# Substitutions in a nanobody designed against MsrB

The target was peptide methionine sulfoxide reductase MsrB.

Target sequence: MSKKNLDHLSEEQRYVTQEKGTEAPFTGELLHNKESGTYQCVCCGADLFSSDTKFDSGTGWPSFYDVMSSTAVKVEVDHSHGMVRQEVLCGSCNAHLGHVFNDGPDPTGLRYCINSLSLEFEKD

Starting nanobody (VHH), numbered sequentially along the chain: QLQLVESGGGLVQAGGSMRLSCAASGSIEYYLMGWHRQAPGKQRELVAAISDGGSGYDDSVKGRFTISRDNTKNTVYLQMNSLKVEDTAVYYCARGEGFLSLWKYWGQGTQVTVSS

Computed backbone of the complex, before any changes:
């Protein structure tokens, strides 16, 4: 039984990644980030999304139309509140990241709606 | 089909306050709700939103506007304080299809005019 070292996380980051919380809209530090680089799991440092796939969805959360690699994330069904959602988890450590929807832009048609608190940005 | 009806707009002096209301014909609990505005010649922009995770604001209105909701009345509010001429716009209430969905349902809009 290995314990993930989470001592570097704030309370808010733990709420999001470990308790499946959703940050308030507009509050994410990375929401408006347009710099070139890589978005990594705040918990384990795994590469999750490239800045090349980030887009402005007109909501209040960071949005990506694709993942860094086929194993970067896991997708699980979420039945919360009488609705079916696809939960997005870090593929390496299972941290909760957000949700994915089929209303995104070309080329994938996907929108990964991701909590900024689940991410850390590595500038190129 | 969900209906959203805004009210409370009108003419106000700069520095004044105004409260907008958005009455929904169905539940707003557990849904993403937002206030958007469109000034003449500009694109519609989200200025405030509220969800399970709390509320948030565009920088242009932060500290001056407050979004709130009354789930028992299916009503969302936008309290606007310290109004500026640049806040002049048609204000639209919107609801997503779910918690994080794109905006699907829109009201007709209510005009807010801030005079100097």
């Amino acid at each position: 039984m290995s314990k993930k070292n989470l001592d570097h996380l704030s309370e808010e980051q733990r709420y999001v990644t470990q308790e499946k919380g959703t940050e308030a809209p507009f509050t994410g530090e990375l929401l408006h980030n347009k710099e070139s680089g890589t978005y990594q799991c705040v918990c384990c440092g795994a590469d999750l999304f490239s800045s090349d796939t980030k887009f402005d969805s007109g909501t209040g959360w960071p949005s990506f139309y694709d993942v860094m690699s086929s194993t970067a994330v896991k997708v699980e069904v979420d039945h919360s509140h009488g609705m079916v959602r696809q939960e997005v988890l870090c593929g390496s450590c299972n941290a909760h990241l957000g949700h994915v929807f089929n209303d995104g832009p070309d080329p994938t048609g996907l929108r990964y709606c991701i909590n900024s608190l689940s991410l850390e940005f590595e500038k190129d | 089909q969900l209906q959203l009806v805004e009210s409370g707009g009108g003419l106000v002096q700069a520095g004044g306050s105004m409260r907008l209301s958005c009455a929904a014909s169905g539940s707003i609990e557990y849904y993403l709700m937002g206030w958007h505005r469109q000034a003449p010649g500009k694109q519609r922009e989200l200025v405030a939103a509220i969800s399970d995770g709390g509320s948030g604001y565009d920088d242009s209105v932060k500290g001056r506007f407050t979004i709130s909701r009354d789930n028992t009345k299916n009503t969302v509010y936008l309290q606007m304080n310290s109004l500026k001429v640049e806040d002049t716009a048609v204000y639209y209430c919107a609801r997503g299809e779910g918690f994080l969905s794109l905006w699907k349902y829109w009201g007709q809009g209510t005009q807010v005019t801030v005079s100097s």

All structures and changes in binding were predicted computationally, and none was confirmed by measurement.

## F99E + L100M

Compared with the starting design, F99E + L100M produced far tighter predicted binding. In CDR3, L100 had packed against target W61 and F101. M100 kept these contacts and a backbone hydrogen bond to target R111, and also reached target T22, G98, C113, I114 and N115, suggesting that its flexible side chain fitted a pocket.

Binder position 99 exchanged packing against target H81 and R85 for packing and a hydrogen bond with T22, plus a backbone hydrogen bond to R85. This variant did not separate the two effects, and both substitutions entered the working design.

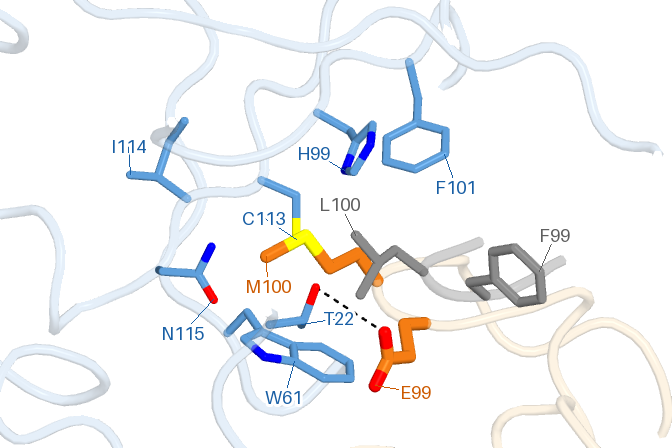
F99E + L100M near target T22, W61, F101 and C113, with old side chains in gray, new ones in orange and target residues in blue. The close-ups each come from a single predicted structure, whose polar contacts are dashed; the discussion ignores those that don't recur across predictions.

## L32Y + G96A

The predicted effect of L32Y + G96A on binding was favorable. In CDR1, L32 had touched only target W61, whereas Y32 also lay against P25 and hydrogen-bonded to the T59 backbone. CDR3 position 96 made no stable target contact before or after, so tyrosine was the likelier contributor, though it was not tested alone. Binder E99 gained contact with target W61, while target T22 lost its hydrogen bond to E99 and its contact with M100. Both substitutions were carried forward.

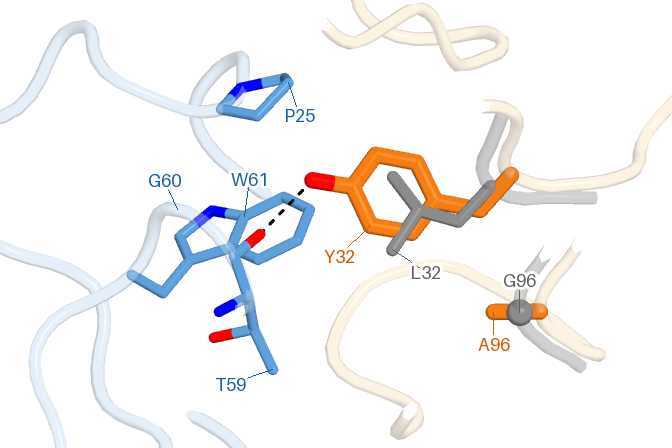
L32Y + G96A, shown with target P25, T59, G60 and W61.

## Y32F + S55T

The Y32F + S55T variant looked like a worse binder than the working design in the prediction. Binder F32 still met target P25 and W61 but lacked the hydroxyl that had bonded to the T59 backbone. CDR2 position 55 only grazed target A24, P25 and T27 with either side chain. The missing hydrogen bond was a plausible cause, although an effect of S55T could not be excluded. Neither substitution was kept.

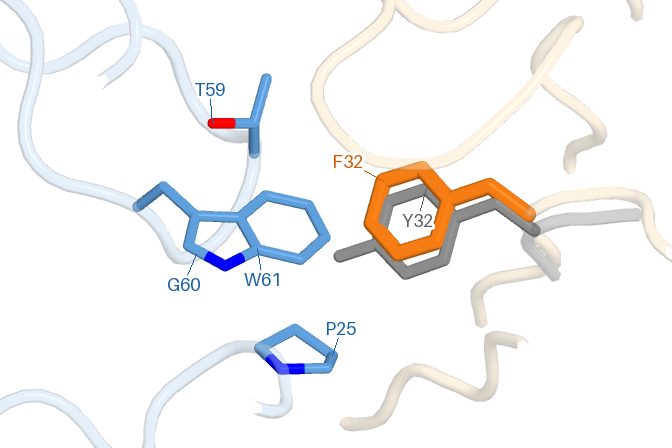
Y32F beside target P25, T59, G60 and W61.

## S101K + L102I

According to the structural model, S101K + L102I greatly decreased binding. In CDR3, S101 had brushed target T59, F101 and R111, and lysine settled against F101. Binder L102 had contacted target D103 and R111, but isoleucine retained only D103. Lost packing or a positive charge near the target arginine may have been responsible, and the pair was discarded.

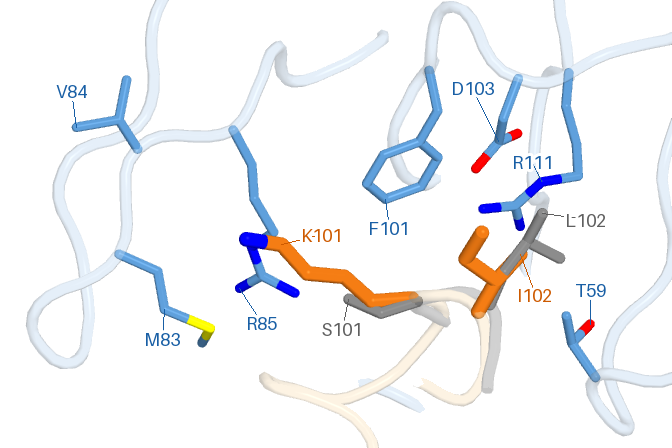
S101K + L102I near target T59, F101, D103 and R111.

## M100Y

Taken on its own, M100Y appeared to strongly disfavor binding in the model. The tyrosine hydrogen-bonded to target T22 and N115, touched H99, and preserved the contacts with W61, F101, C113 and R111. However, it lost methionine's packing against target G98, I114 and N115. The new hydrogen bonds apparently could not offset the poorer fit of a rigid ring, and M100 was retained.

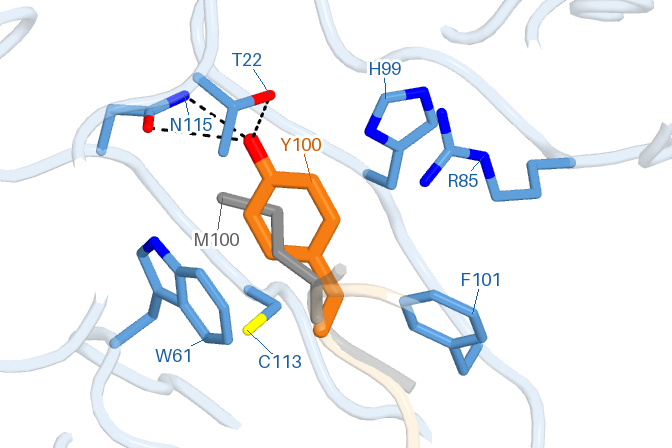
M100Y among target T22, W61, H99, F101, C113 and N115.

## W103F

Compared with the working design, W103F produced roughly equivalent predicted binding. W103 in CDR3 had donated a hydrogen bond to the backbone of target G58. Phenylalanine, which has no side-chain donor, barely reached that residue, suggesting that the bond contributed little. The working design kept W103.

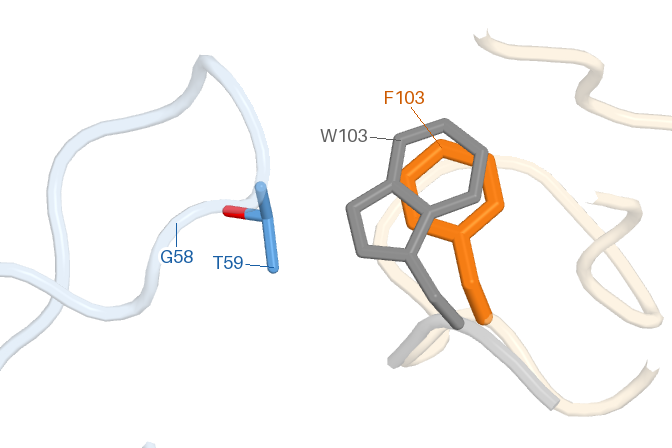
W103F next to target G58 and T59.

## Y32M + A49I

The computed effect of Y32M + A49I on binding was strongly unfavorable. Binder M32 stayed against target W61 but lost P25 and the hydrogen bond to T59. In CDR2, I49 added target F26 to the P25 contact that alanine had made, while binder M100 lost target I114. The extra hydrophobic contact evidently did not outweigh the losses, and neither substitution was adopted.

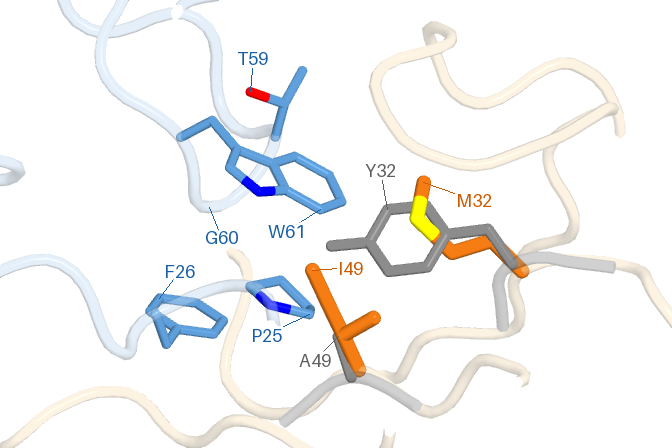
Y32M + A49I with target P25, F26, T59 and W61.

## Y32I + D58F

As modelled, the Y32I + D58F variant looked like a far worse binder than the working design. The shorter, branched I32 held none of tyrosine's target contacts. In CDR2, F58 kept aspartate's contact with target F26 and added target H32. Binder E99 and M100 regained their interactions with target T22, and E99 left W61. Removal of the tyrosine probably mattered, but the two effects were not separated. The pair was dropped.

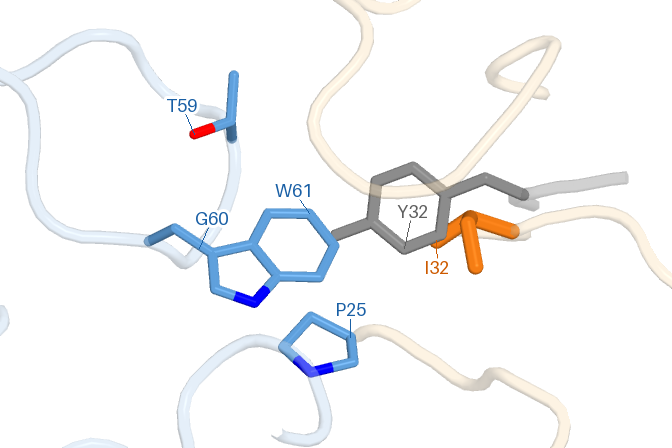
Y32I near target P25, T59, G60 and W61.

## M100L

In the structural model, M100L sharply decreased binding. Leucine contacted target T22, W61, H99, F101 and C113 and kept the backbone bond to R111, but did not reach G98, I114 or N115. Binder E99 recovered its hydrogen bond to target T22.

This return to the starting residue isolated the value of methionine in the working design. Because the two side chains are similar in size and both hydrophobic, the unbranched shape or the sulfur of methionine probably made the difference. M100 stayed.

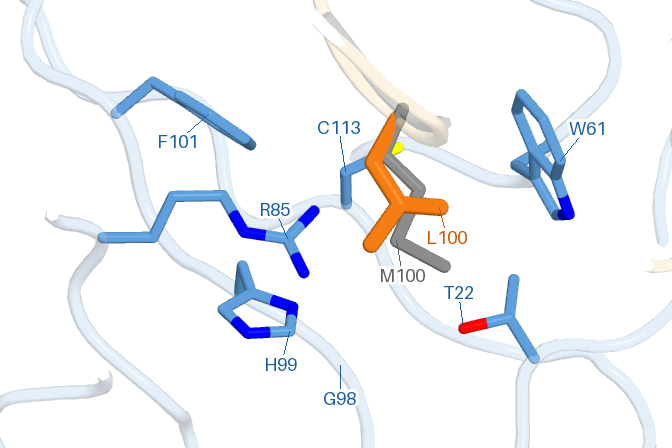
M100L among target T22, W61, G98, H99, F101 and C113.

## G54W + M100G

Taken together, G54W + M100G appeared to strongly disfavor predicted binding. Binder G100 retained the backbone bond to target R111 but lost all of methionine's packing. In CDR2, W54 rested on target A24 and P25, which glycine had only skimmed, and binder A49 lost contact with P25. The emptied pocket was the likely main cost, and both substitutions were rejected.

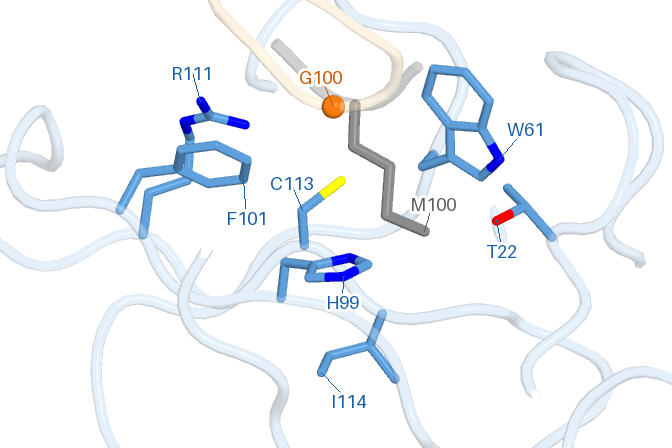
M100G with target W61, F101, R111, C113 and I114.

## Y32M

Relative to the working design, Y32M produced far looser predicted binding. Methionine again touched only target W61, giving up P25 and the hydrogen bond to the T59 backbone. This substitution was therefore sufficient for a large loss without A49I, and Y32 was retained.

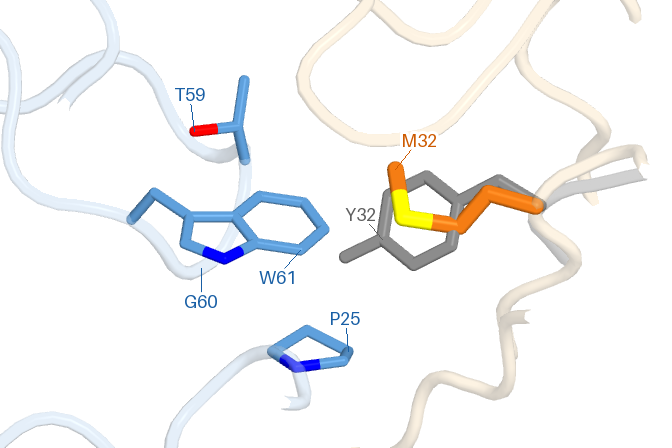
Y32M beside target P25, T59, G60 and W61.

## G56M

The predicted effect of G56M on binding was highly unfavorable. G56 in CDR2 had lightly touched target P25 and F26. Methionine packed against target A24 and P25, and binder M100 gained T22, but binder Y32 lost its interactions with P25, T59 and W61. The added bulk seemed to shift the nanobody enough to disengage the tyrosine, and G56 was kept.

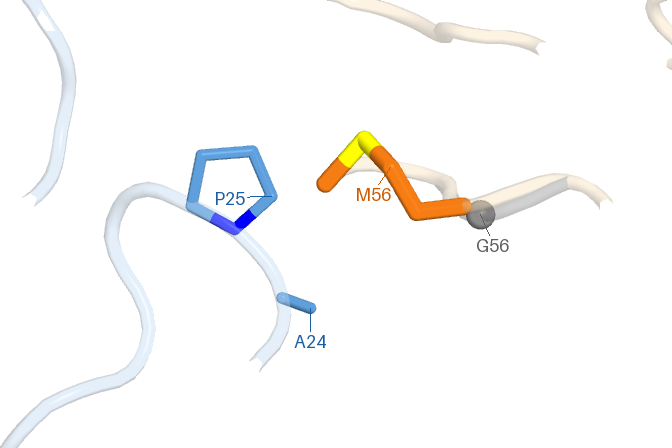
G56M near target A24 and P25, with the previous binder superimposed on the new pose.

## G53S

The G53S variant looked like a better binder than the working design in the model. G53 in CDR2 had made only marginal contact with target A24, whereas serine formed a hydrogen bond to the backbone of target T22. A small polar residue apparently added an interaction without crowding its neighbors. G53S joined the working design.

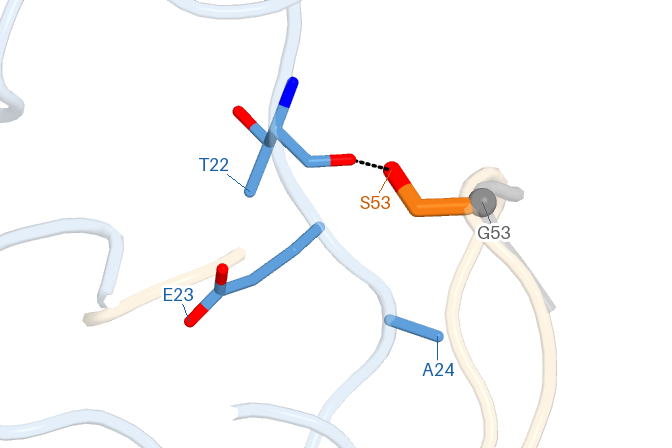
G53S alongside target T22, E23 and A24.

## G54Y + Y57I

According to the model, G54Y + Y57I greatly decreased binding. Binder Y54 packed against target A24 and P25, where glycine had made little contact, while CDR2 position 57 remained at the fringe of target F26. Binder L46 gained target G58 and T59, but A49 lost target P25, and both S53 and E99 lost their interactions with target T22. A large ring at position 54 may have displaced its neighbors, although it was not tested alone. The pair was not kept.

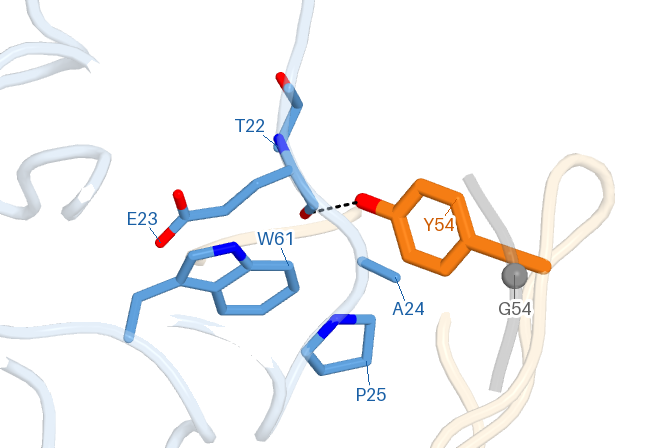
G54Y near target T22, E23, A24, P25 and W61.

## G56W + L102Q

In combination, G56W + L102Q appeared to strongly disfavor binding in the prediction. The variant could not be placed reliably on the target, so its contacts offered no explanation. In the working design, G56 had sat close to target P25 and F26, and L102 had packed against D103 and R111. Crowding at the first site and lost hydrophobic packing at the second were both possible. Neither substitution was retained.

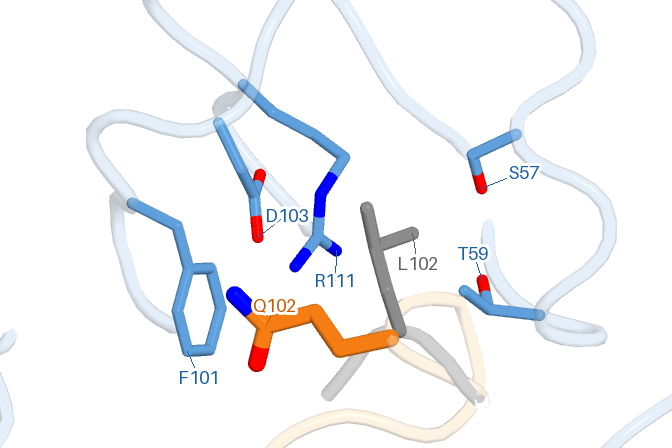
L102Q near target F101, D103 and R111, with the variant superimposed on the earlier design's pose.

## Y32F + E99P

Compared with the working design, Y32F + E99P produced much looser predicted binding. Binder F32 again kept its packing but lost the hydrogen bond to target T59. P99 preserved contact with target W61 and the backbone bond to R85, but lost T22. New interactions of binder L46 with target T59, and of S53 with the target E23 backbone, did not compensate. Proline may have added to the cost by constraining CDR3. The pair was discarded.

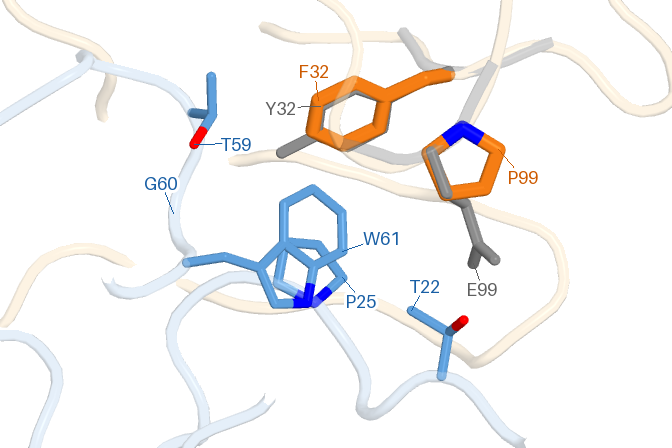
Y32F + E99P with target T22, P25, T59 and W61.

## Y32P

The computed effect of Y32P on binding was unfavorable. Proline made none of tyrosine's contacts with target P25, T59 and W61, and binder E99 also lost W61. The contacts did not explain why the penalty was milder than that of Y32M. Y32 remained in place.

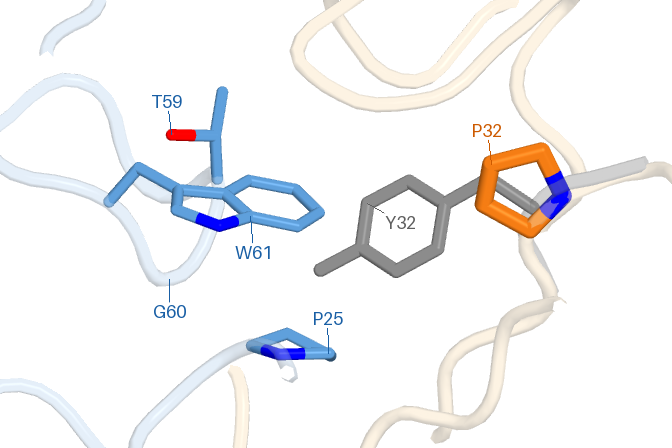
Y32P beside target P25, T59, G60 and W61.

## A49G + G98D

As predicted, the A49G + G98D variant looked like neither a better nor a worse binder than the working design. Binder G98 in CDR3 had scarcely touched target M83, and aspartate formed a salt bridge with target R85. Removing the A49 methyl group reduced packing against target P25 to a glancing contact, while framework L46 gained target T59. The changes may have cancelled, or each may have mattered little. Neither was carried forward.

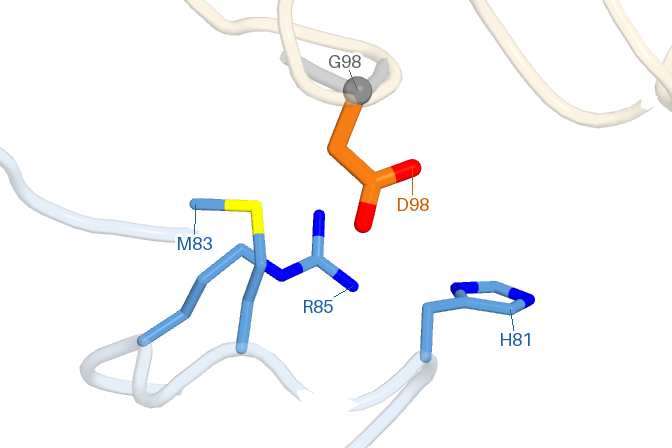
G98D near target H81, M83 and R85.

## G56Y + M100E

According to the structural model, G56Y + M100E greatly decreased binding. Binder E100 kept most of methionine's contacts, touched target T22, and added a salt bridge to R85 and a hydrogen bond to H99, but lost target G98. Binder Y56 pressed against target P25 and F26, and Y32 lost all its interactions, as it had with G56M. Both the displaced Y32 and the burial of a charge in a largely hydrophobic pocket were plausible costs. The pair was rejected.

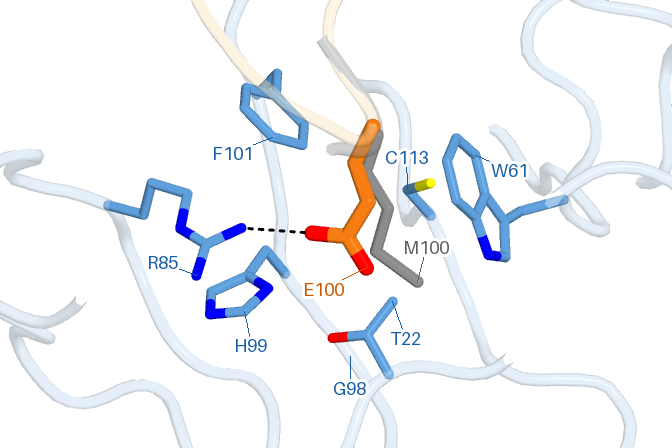
M100E among target T22, W61, R85, H99, F101 and C113.

## Final design

The best design carried L32Y + G53S + G96A + F99E + L100M. It had a confidently modelled interface and was predicted to bind far better than the starting nanobody.

Final sequence: QLQLVESGGGLVQAGGSMRLSCAASGSIEYYYMGWHRQAPGKQRELVAAISDSGSGYDDSVKGRFTISRDNTKNTVYLQMNSLKVEDTAVYYCARAEGEMSLWKYWGQGTQVTVSS

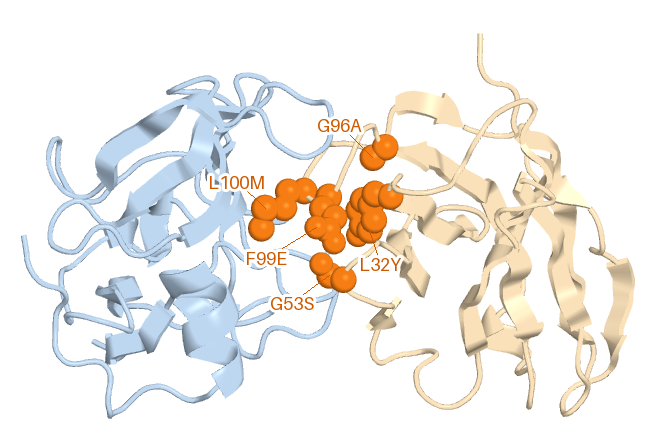
The final complex, with the target in pale blue, the binder in pale orange and the side chains that differ from the start as orange spheres.

## What the predictions favored

The predictions favored two main anchors on the binder. One was methionine at position 100, lying among target W61, G98, F101 and C113 with its backbone bonded to R111. Neither leucine nor tyrosine could replace it. The other was tyrosine at position 32, with its ring against target P25 and W61 and its hydroxyl bonded to the T59 backbone. Every variant that replaced either anchor fared worse.

Around these, the models favored a small hydrogen-bonding residue, serine, at binder position 53, facing target T22. E99 and L102 supported the interface, although they were changed only in pairs and their separate contributions remained uncertain. Position 103 tolerated phenylalanine, and A49G + G98D was neutral.

The predictions argued against replacing the glycine at binder position 56 with a bulky residue, and less directly against bulk at position 54. Large side chains there could gain contacts with the target's A24 to F26 loop, but existing interactions were lost. No added hydrogen bond, salt bridge or packing contact rescued predicted binding once Y32 or M100 had been replaced or dislodged.